Tuning a minibinder against SprT

The target is the protein SprT from Pseudomonadaceae: MPDQLNSRVETCYQQAEAFFKRTFKRPVVSFQLRGQKAGVAHLHENLLRFNPQLYKENAEDFLRQTVPHEVAHLIAHQLFGGSIQPHGEEWQLIMRGVYELPPNRCHTYAVKRRSVIRYIYRCPCPDSDFPFTAQRHGMVRKGRRYLCRRCREPLVFSGETRTE

The starting design is an 85-residue minibinder: QEEPMTLADKTVDLFKNDPKFREEFKKKFEEFLEENFKDNPEIMGYFDFGNDEDVLEILEDDDFFDEDEDEKFYLFLFEFLKEFQ

Modelled complex:
């Protein structure tokens, strides 16, 4: 599994080298990424992090689109430095020109649906609605206080939950 | 085996171990959040940005910011870390 992804990263680099007629430093590749993001490019560390669960569930599209998307950020940084916008003209040039892919910013894969409980907190503001995660609700039960930024009053558990 | 360190990982390490870094970071991070996310009620519900654990929760959560928000966040970390050195 990681072997195919590492090979795709190398292929993406070879394509960029052929296109720009220069070499590019290869990144460190990590699979320590959880949650909803498929990948993250860390420009100053020359590091790519890929989500192994999303890769396993979406391997073909991940290799086709996600890997070049993240590699293009590193290539753009090496070509043009840190003064560029990450999804700006430079990144778009690489996506269209080197990888022949549309330069779409947001590529999230369907995540397994899970019943998620939100704990509704309120302050005196009209129509206040602060859906807390279970983790944050637990912190409140341990004594943590969260304040409404607008009215500066404590957020108080309403007794309501909402399933998402 | 050591994992590669992101800018967020470096920030967390300094935040935990350097009191001067911690106080300066909290001040600048609150400014960053207010300037860039003032209309986001989920983020702005963290009114007590002087709380170390709230700051760490944000720094350690890869999903806290979306892809466009991450762009601004990692640039902020880079510039802050550069100037602090």
């Amino acid at each position: 599994m990681p072997d195919q992804l590492n090979s795709r990263v190398e292929t993406c680099y070879q394509q960029a080298e052929a296109f720009f007629k220069r070499t590019f430093k290869r990144p460190v590749v990590s699979f320590q990424l959880r949650g909803q993001k498929a990948g993250v490019a860390h420009l100053h560390e020359n590091l790519l992090r890929f989500n192994p669960q999303l890769y396993k569930e979406n391997a073909e599209d991940f290799l086709r689109q996600t890997v070049p998307h993240e590699v293009a950020h590193l290539i753009a940084h090496q070509l043009f430095g840190g003064s560029i916008q990450p999804h700006g003209e430079e990144w778009q040039l690489i996506m269209r020109g080197v990888y022949e892919l549309p330069p779409n910013r947001c590529h999230t894969y369907a995540v397994k649906r899970r019943s998620v409980i939100r704990y509704i907190y309120r302050c005196p503001c009209p129509d206040s609605d602060f859906p807390f995660t279970a983790q944050r609700h637990g912190m409140v039960r341990k004594g943590r206080r969260y304040l409404c930024r607008r009215c500066r009053e404590p957020l108080v558990f309403s007794g309501e939950t909402r399933t998402e | 085996q050591e994992e590669p360190m992101t800018l967020a990982d470096k920030t967390v390490d300094l935040f935990k171990n350097d009191p001067k870094f911690r106080e300066e970071f909290k001040k600048k991070f609150e400014e960053f959040l207010e300037e860039n996310f003032k209309d986001n009620p989920e983020i702005m519900g963290y009114f007590d940005f002087g709380n170390d654990e709230d700051v760490l929760e944000i720094l350690e959560d890869d999903d806290f910011f979306d892809e466009d928000e991450d762009e601004k966040f990692y640039l902020f970390l880079f510039e802050f870390l550069k100037e602090f050195q």

The site has three parts. Target strands and loops from V28 to R49 meet the binder's N-terminus, its loop around D62 and the later turns of helix 5. Target P86, H87 and R105 face the start of that helix, while target R136, R144, Y146 and R149 form a basic and aromatic patch opposite helices 2 to 4.

Every structure, gain, loss and tie here is computed rather than measured. Swaps always refer to the binder, and each design is built on and compared with the current lead, initially the starting design.

What E71D/Y74Q is predicted to do to binding is strengthen it. In helix 5, the shorter acid still rests against target P86, while glutamine only grazes target H42, where tyrosine had packed. Binder D70 also loses its salt bridge to target K37, so the contacts do not explain the gain. This design becomes the current lead.

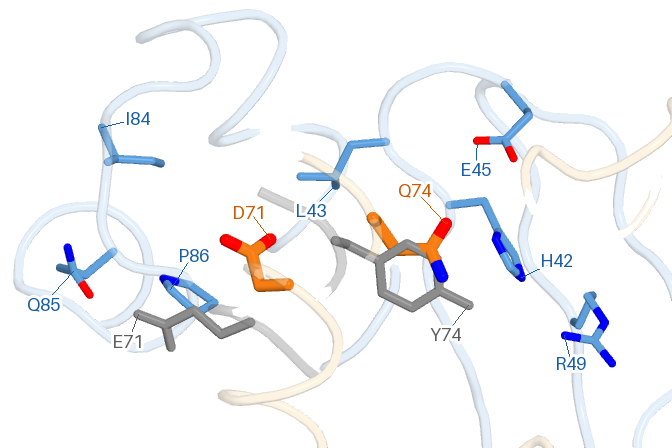
E71D/Y74Q near target H42, L43 and P86, with old side chains gray, new ones orange and target residues blue. Each close-up shows one of several predicted models, with close polar atoms joined by dashes; some don't hold up in repeat predictions, and the text doesn't count them.

Applied to the current lead, D39M/E67I is predicted to be highly detrimental, leaving no reliable bound structure. Binder D39 has no lasting target contact, but E67 in helix 5 hydrogen bonds to target H69 and H87. Isoleucine's side chain cannot do that, making it the likelier cause.

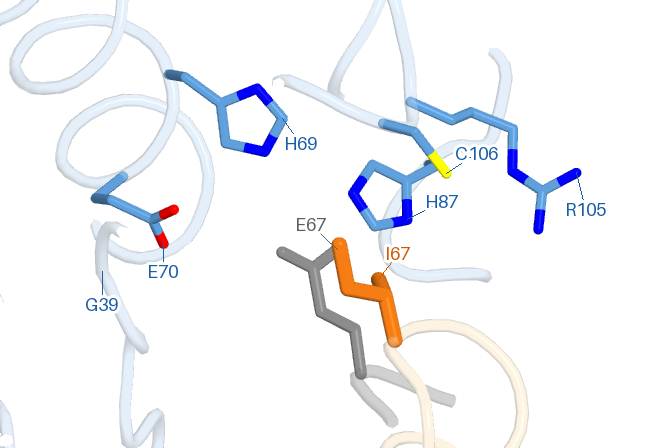
E67I among target H69, E70, H87 and R105.

With G50L/D54T/F78Y introduced, predicted affinity falls. Threonine gives up the salt bridge from helix 4 to target R144, loop position 50 stays out of contact, and tyrosine lies against target H44 as phenylalanine did. The lost charge pair may contribute, but the swaps are not separated.

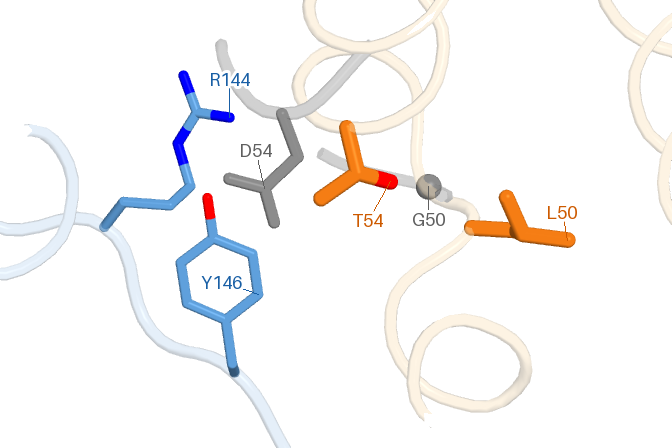
D54T and G50L beside target R144 and Y146.

For this binder, N51T/F65V/E67R is expected to hinder binding severely. Loop position 51 has no stable contact either way. Valine loses the backbone hydrogen bond to target K37, and arginine loses the bonds to target H69 and H87, suggesting that a long cation is a poor substitute for glutamate there.

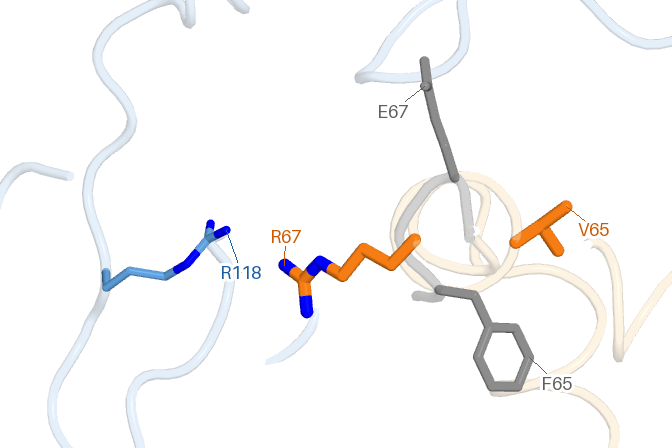
E67R and F65V with target R118, the old binder superimposed on the new pose.

The computed binding call for Y46T/E67V is a large loss, with no dependable placement on the target. Y46 in helix 3 had nestled against target F130, F132 and R136. Threonine offers much less surface and valine lacks glutamate's hydrogen-bonding group, so two separate patches probably suffer together.

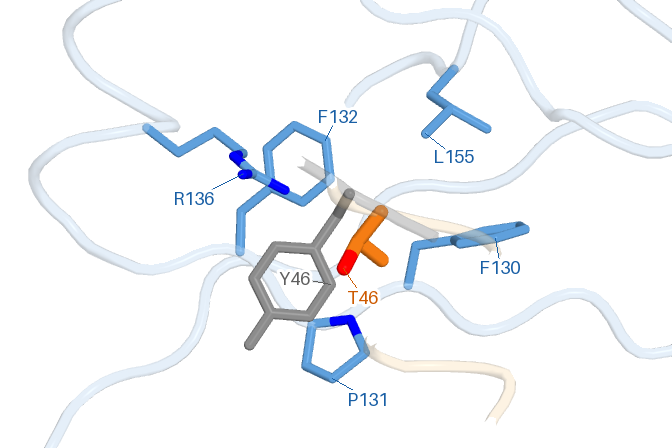
Y46T near target F130, F132 and R136.

Introducing P4L/M44L/F65Y sharply lowers predicted affinity and leaves the binding mode uncertain. In the current lead, P4 sits against target V28 and L47, M44 contacts target R149, and F65 makes a backbone hydrogen bond to target K37. Losing proline's rigid ring might loosen the N-terminus, but no single swap can be blamed.

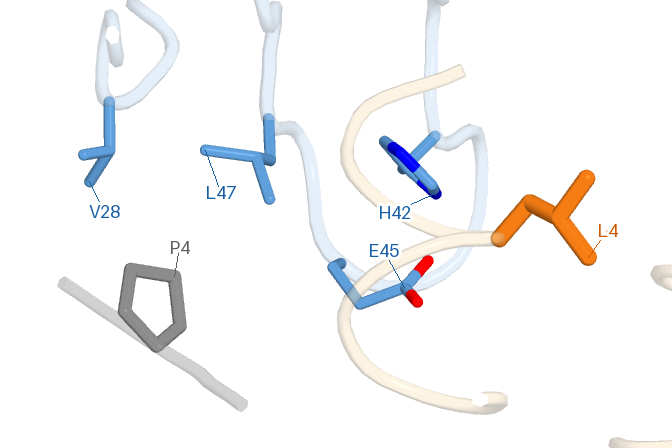
P4L overlaid on the earlier pose, near target V28, H42 and L47.

What L7G/D62S/F65M does to modelled binding is weaken it greatly, and no convincing complex emerges. Glycine removes the helix 1 side chain that leans on target H44 and E45. Serine removes the loop charge that pairs with target R49. Either loss could matter, and methionine's part is unknown.

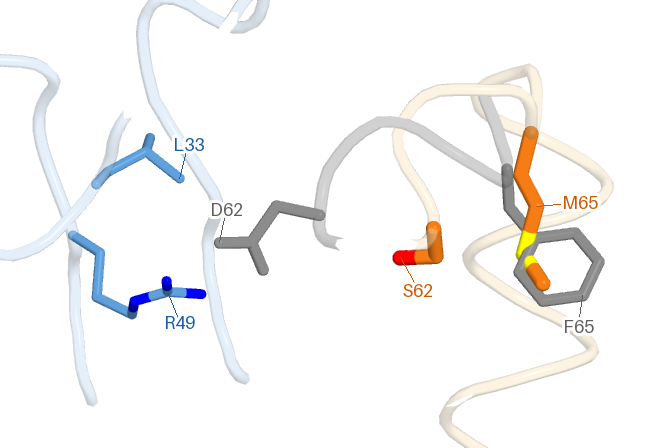
D62S and F65M overlaid on the earlier pose, with target L33 and R49.

Applied to the current lead, N51K/D54P is predicted to be roughly neutral and is not kept. Lysine finds no stable partner, and proline loses the salt bridge to target R144. New contacts appear elsewhere, including binder P41 against target F130, so that bridge seems either dispensable or replaceable.

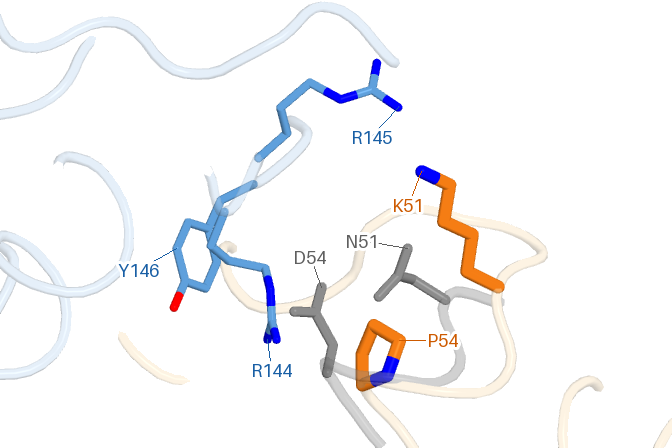
N51K/D54P beside target R144, R145 and Y146.

With F47Y/F65W introduced, predicted affinity holds about steady, and the current lead stays. Tyrosine in helix 3 maintains the packing against target R136, and tryptophan preserves the backbone hydrogen bond to target K37. Both positions seem to accept these larger rings without profiting from them.

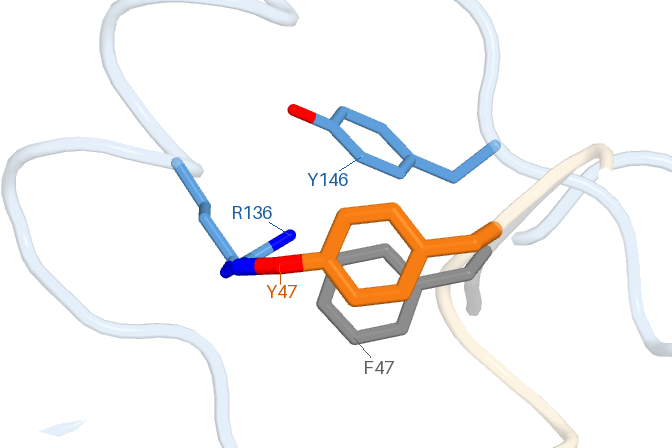
F47Y next to target R136 and Y146.

For this binder, E34F/Y46L/F78I is computed to hinder binding. Phenylalanine in helix 2 gains contact with target R149, and isoleucine still meets target H44. Leucine keeps target R136 but loses target F130 and F132, so reduced aromatic packing is a plausible cost.

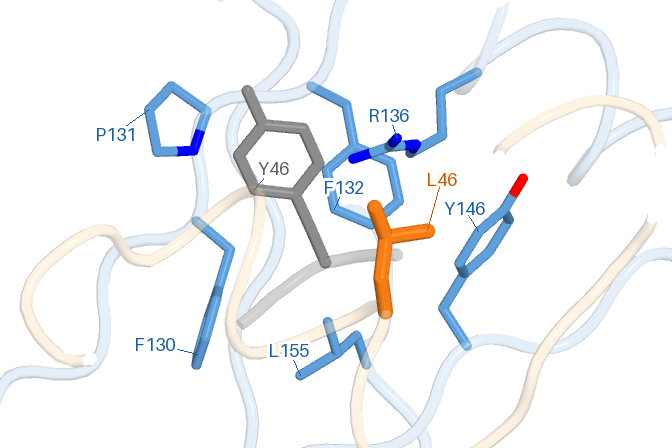
Y46L among target F130, F132, R136 and Y146.

The predicted call for Y46F/F49V/D62G is a heavy loss, without a trustworthy bound arrangement. Helix 3 gives up a hydroxyl at position 46 and a ring at 49 that only brushed target R149. Glycine removes the side chain that met target L33 and R49, and may also make the loop too flexible.

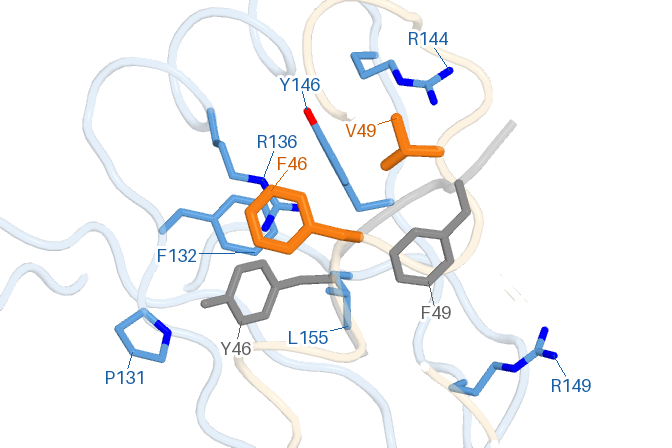
Y46F and F49V near target F132, R136, Y146 and R149.

Introducing M5F/F47W greatly lowers expected affinity, and the binder cannot be placed with confidence. Its M5 had only skimmed target E45, while F47 lay against target R136. Both replacements are bulkier, so crowding is possible, but these modest contacts do not explain so large an effect.

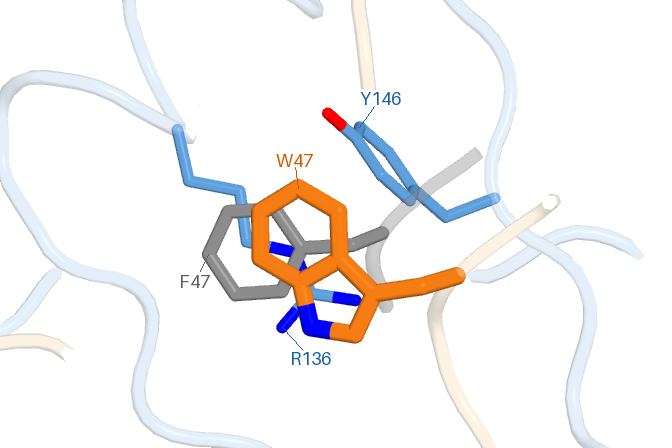
F47W beside target R136 and Y146.

What E67K/F78R is predicted to do to binding is weaken it. Lysine forms a salt bridge with target E70, whose charge had opposed the old glutamate, but gives up the bonds to target H69 and H87. Arginine makes only glancing contact with target H44. An attractive new charge pair apparently fails to repay what helix 5 loses.

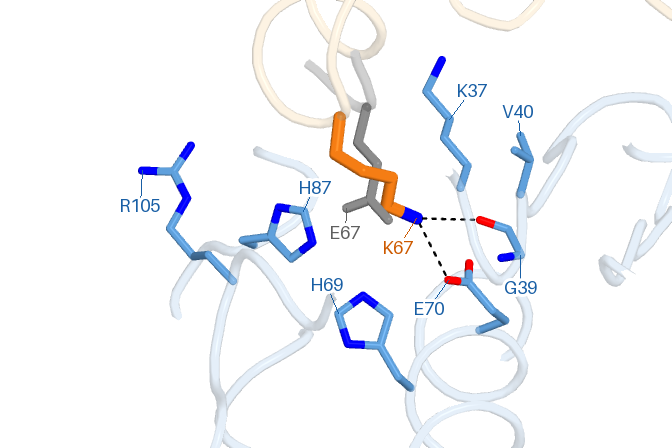
E67K among target K37, G39, H69, E70 and H87.

Applied to the current lead, D48H/D71L/F78Y is predicted to be beneficial. Histidine in helix 3 reaches target L147, where aspartate had no partner. Leucine adds target L43 to its position's contact with target P86, and tyrosine stays against target H44. Binder Q74 now hydrogen bonds to the backbone of target A41 and L43. A nonpolar side chain plausibly suits the space between leucine and proline better than an acid does, though the credit belongs to the set. All three swaps are carried forward.

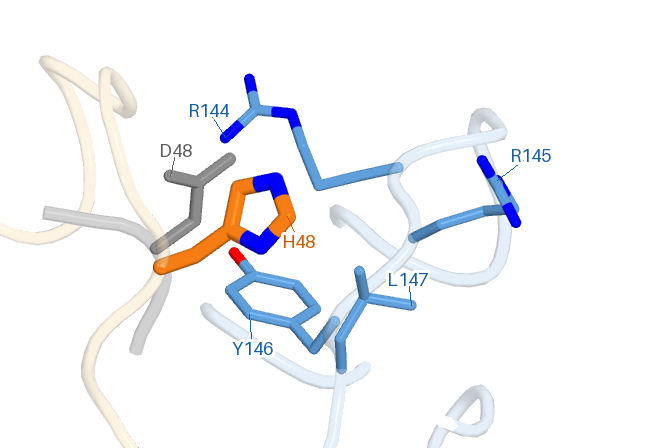
D48H near target R144, Y146 and L147.

With E34Q/E53Q/D63N introduced, computed affinity falls. Turning these acids into amides removes the salt bridges from binder E34 to target R149 and from binder E53 to target R144. Asparagine still hydrogen bonds to the backbone of target Q36, although it loses packing on that loop. Since the shapes change little, charge probably matters.

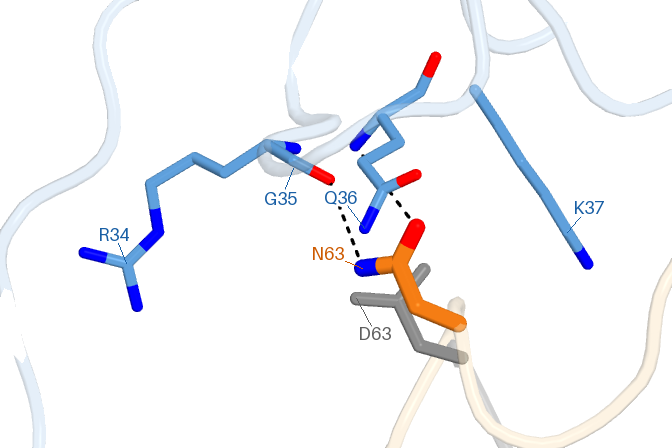
D63N beside target R34, G35, Q36 and K37.

For this binder, G45E/E79K is predicted to help binding. The new glutamate in helix 3 lies against target F130, whereas glycine had only brushed target F132 and R136. Position 79 remains out of contact, and binder H48 leaves target L147. Added surface or a steadier helix without glycine could explain the gain, but neither swap is tested alone. Both join the current lead.

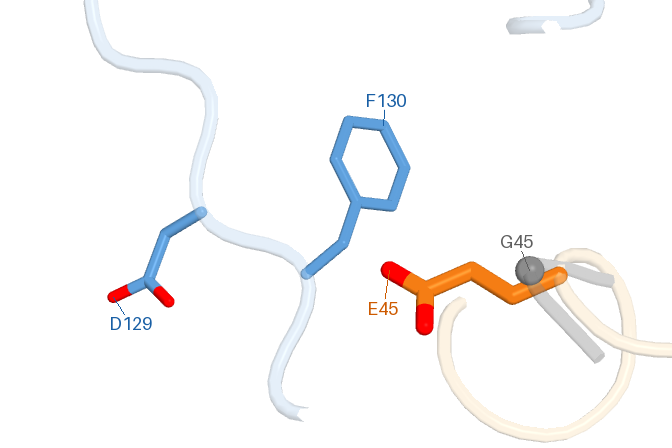
G45E next to target D129 and F130.

The modelled binding call for Y46K/E57A/E67M is a large loss. Binder Y46 is by now only lightly engaged, and lysine there finds no partner. Alanine removes a salt bridge from helix 4 to target R136. Methionine touches target K37 in place of hydrogen bonding to target H69, H73 and H87, again pointing to the value of E67.

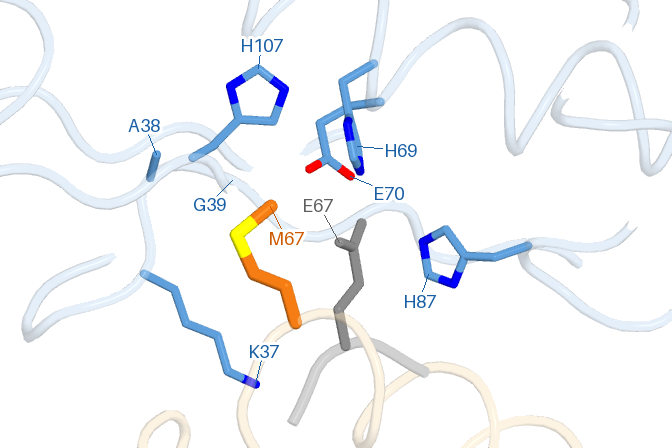
E67M among target K37, H69, E70 and H87.

Introducing E53Q/Q74E lowers predicted affinity steeply, so the current lead stands. Glutamine at 53 still touches target R144 but loses the salt bridge. Glutamate at 74 hydrogen bonds to target L43 and H44, yet loses target A41 and brings a negative charge close to target E45. That repulsion and the missing bridge may outweigh the new contacts.

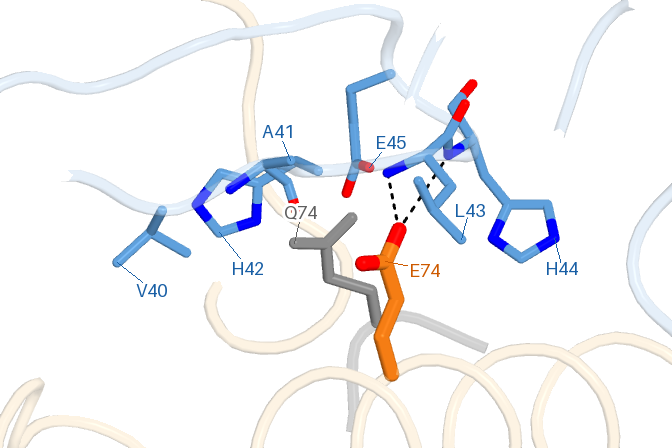
Q74E beside target A41, H42, L43, H44 and E45.

The best design overall carries G45E/D48H/E71L/Y74Q/F78Y/E79K relative to the start. It has a confidently modelled interface and is predicted to bind far better than the starting design. Its sequence is: QEEPMTLADKTVDLFKNDPKFREEFKKKFEEFLEENFKDNPEIMEYFHFGNDEDVLEILEDDDFFDEDEDLKFQLFLYKFLKEFQ

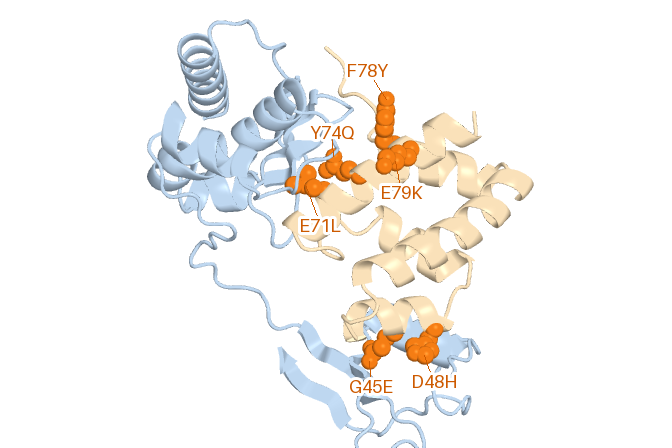
The final complex, with the target pale blue, the binder pale orange and side chains that differ from the start as orange spheres.

The predictions favor a binder that presents glutamate at position 67 to target H69, H73 and H87, despite nearby target E70. Every design with a hydrophobic or basic residue there fares worse, though always alongside other swaps. Along the same helix, the favored combination has leucine at 71 against target L43, H73 and P86, neutral glutamine at 74 bonding to the target backbone, and an aromatic ring at 78 against target H44.

They also favor acids opposite the target's arginines: binder E34 with target R149, E53 with R144, D54 and E57 with R136, D62 with R49, and D68 with R105. Of these, D54 appears replaceable in at least one setting, and D68 is untested. Packing completes the interface, with binder P4 and L7 near the target's strands, binder E45 against target F130, and binder F49 among target F132, R136, Y146 and L155.

The changes to avoid, judging from these combined swaps, are replacing E67, stripping the charge from D62 or E53, putting an acid at 74 beside target E45, and exchanging Y46, whose replacements all occur in designs predicted to bind less well.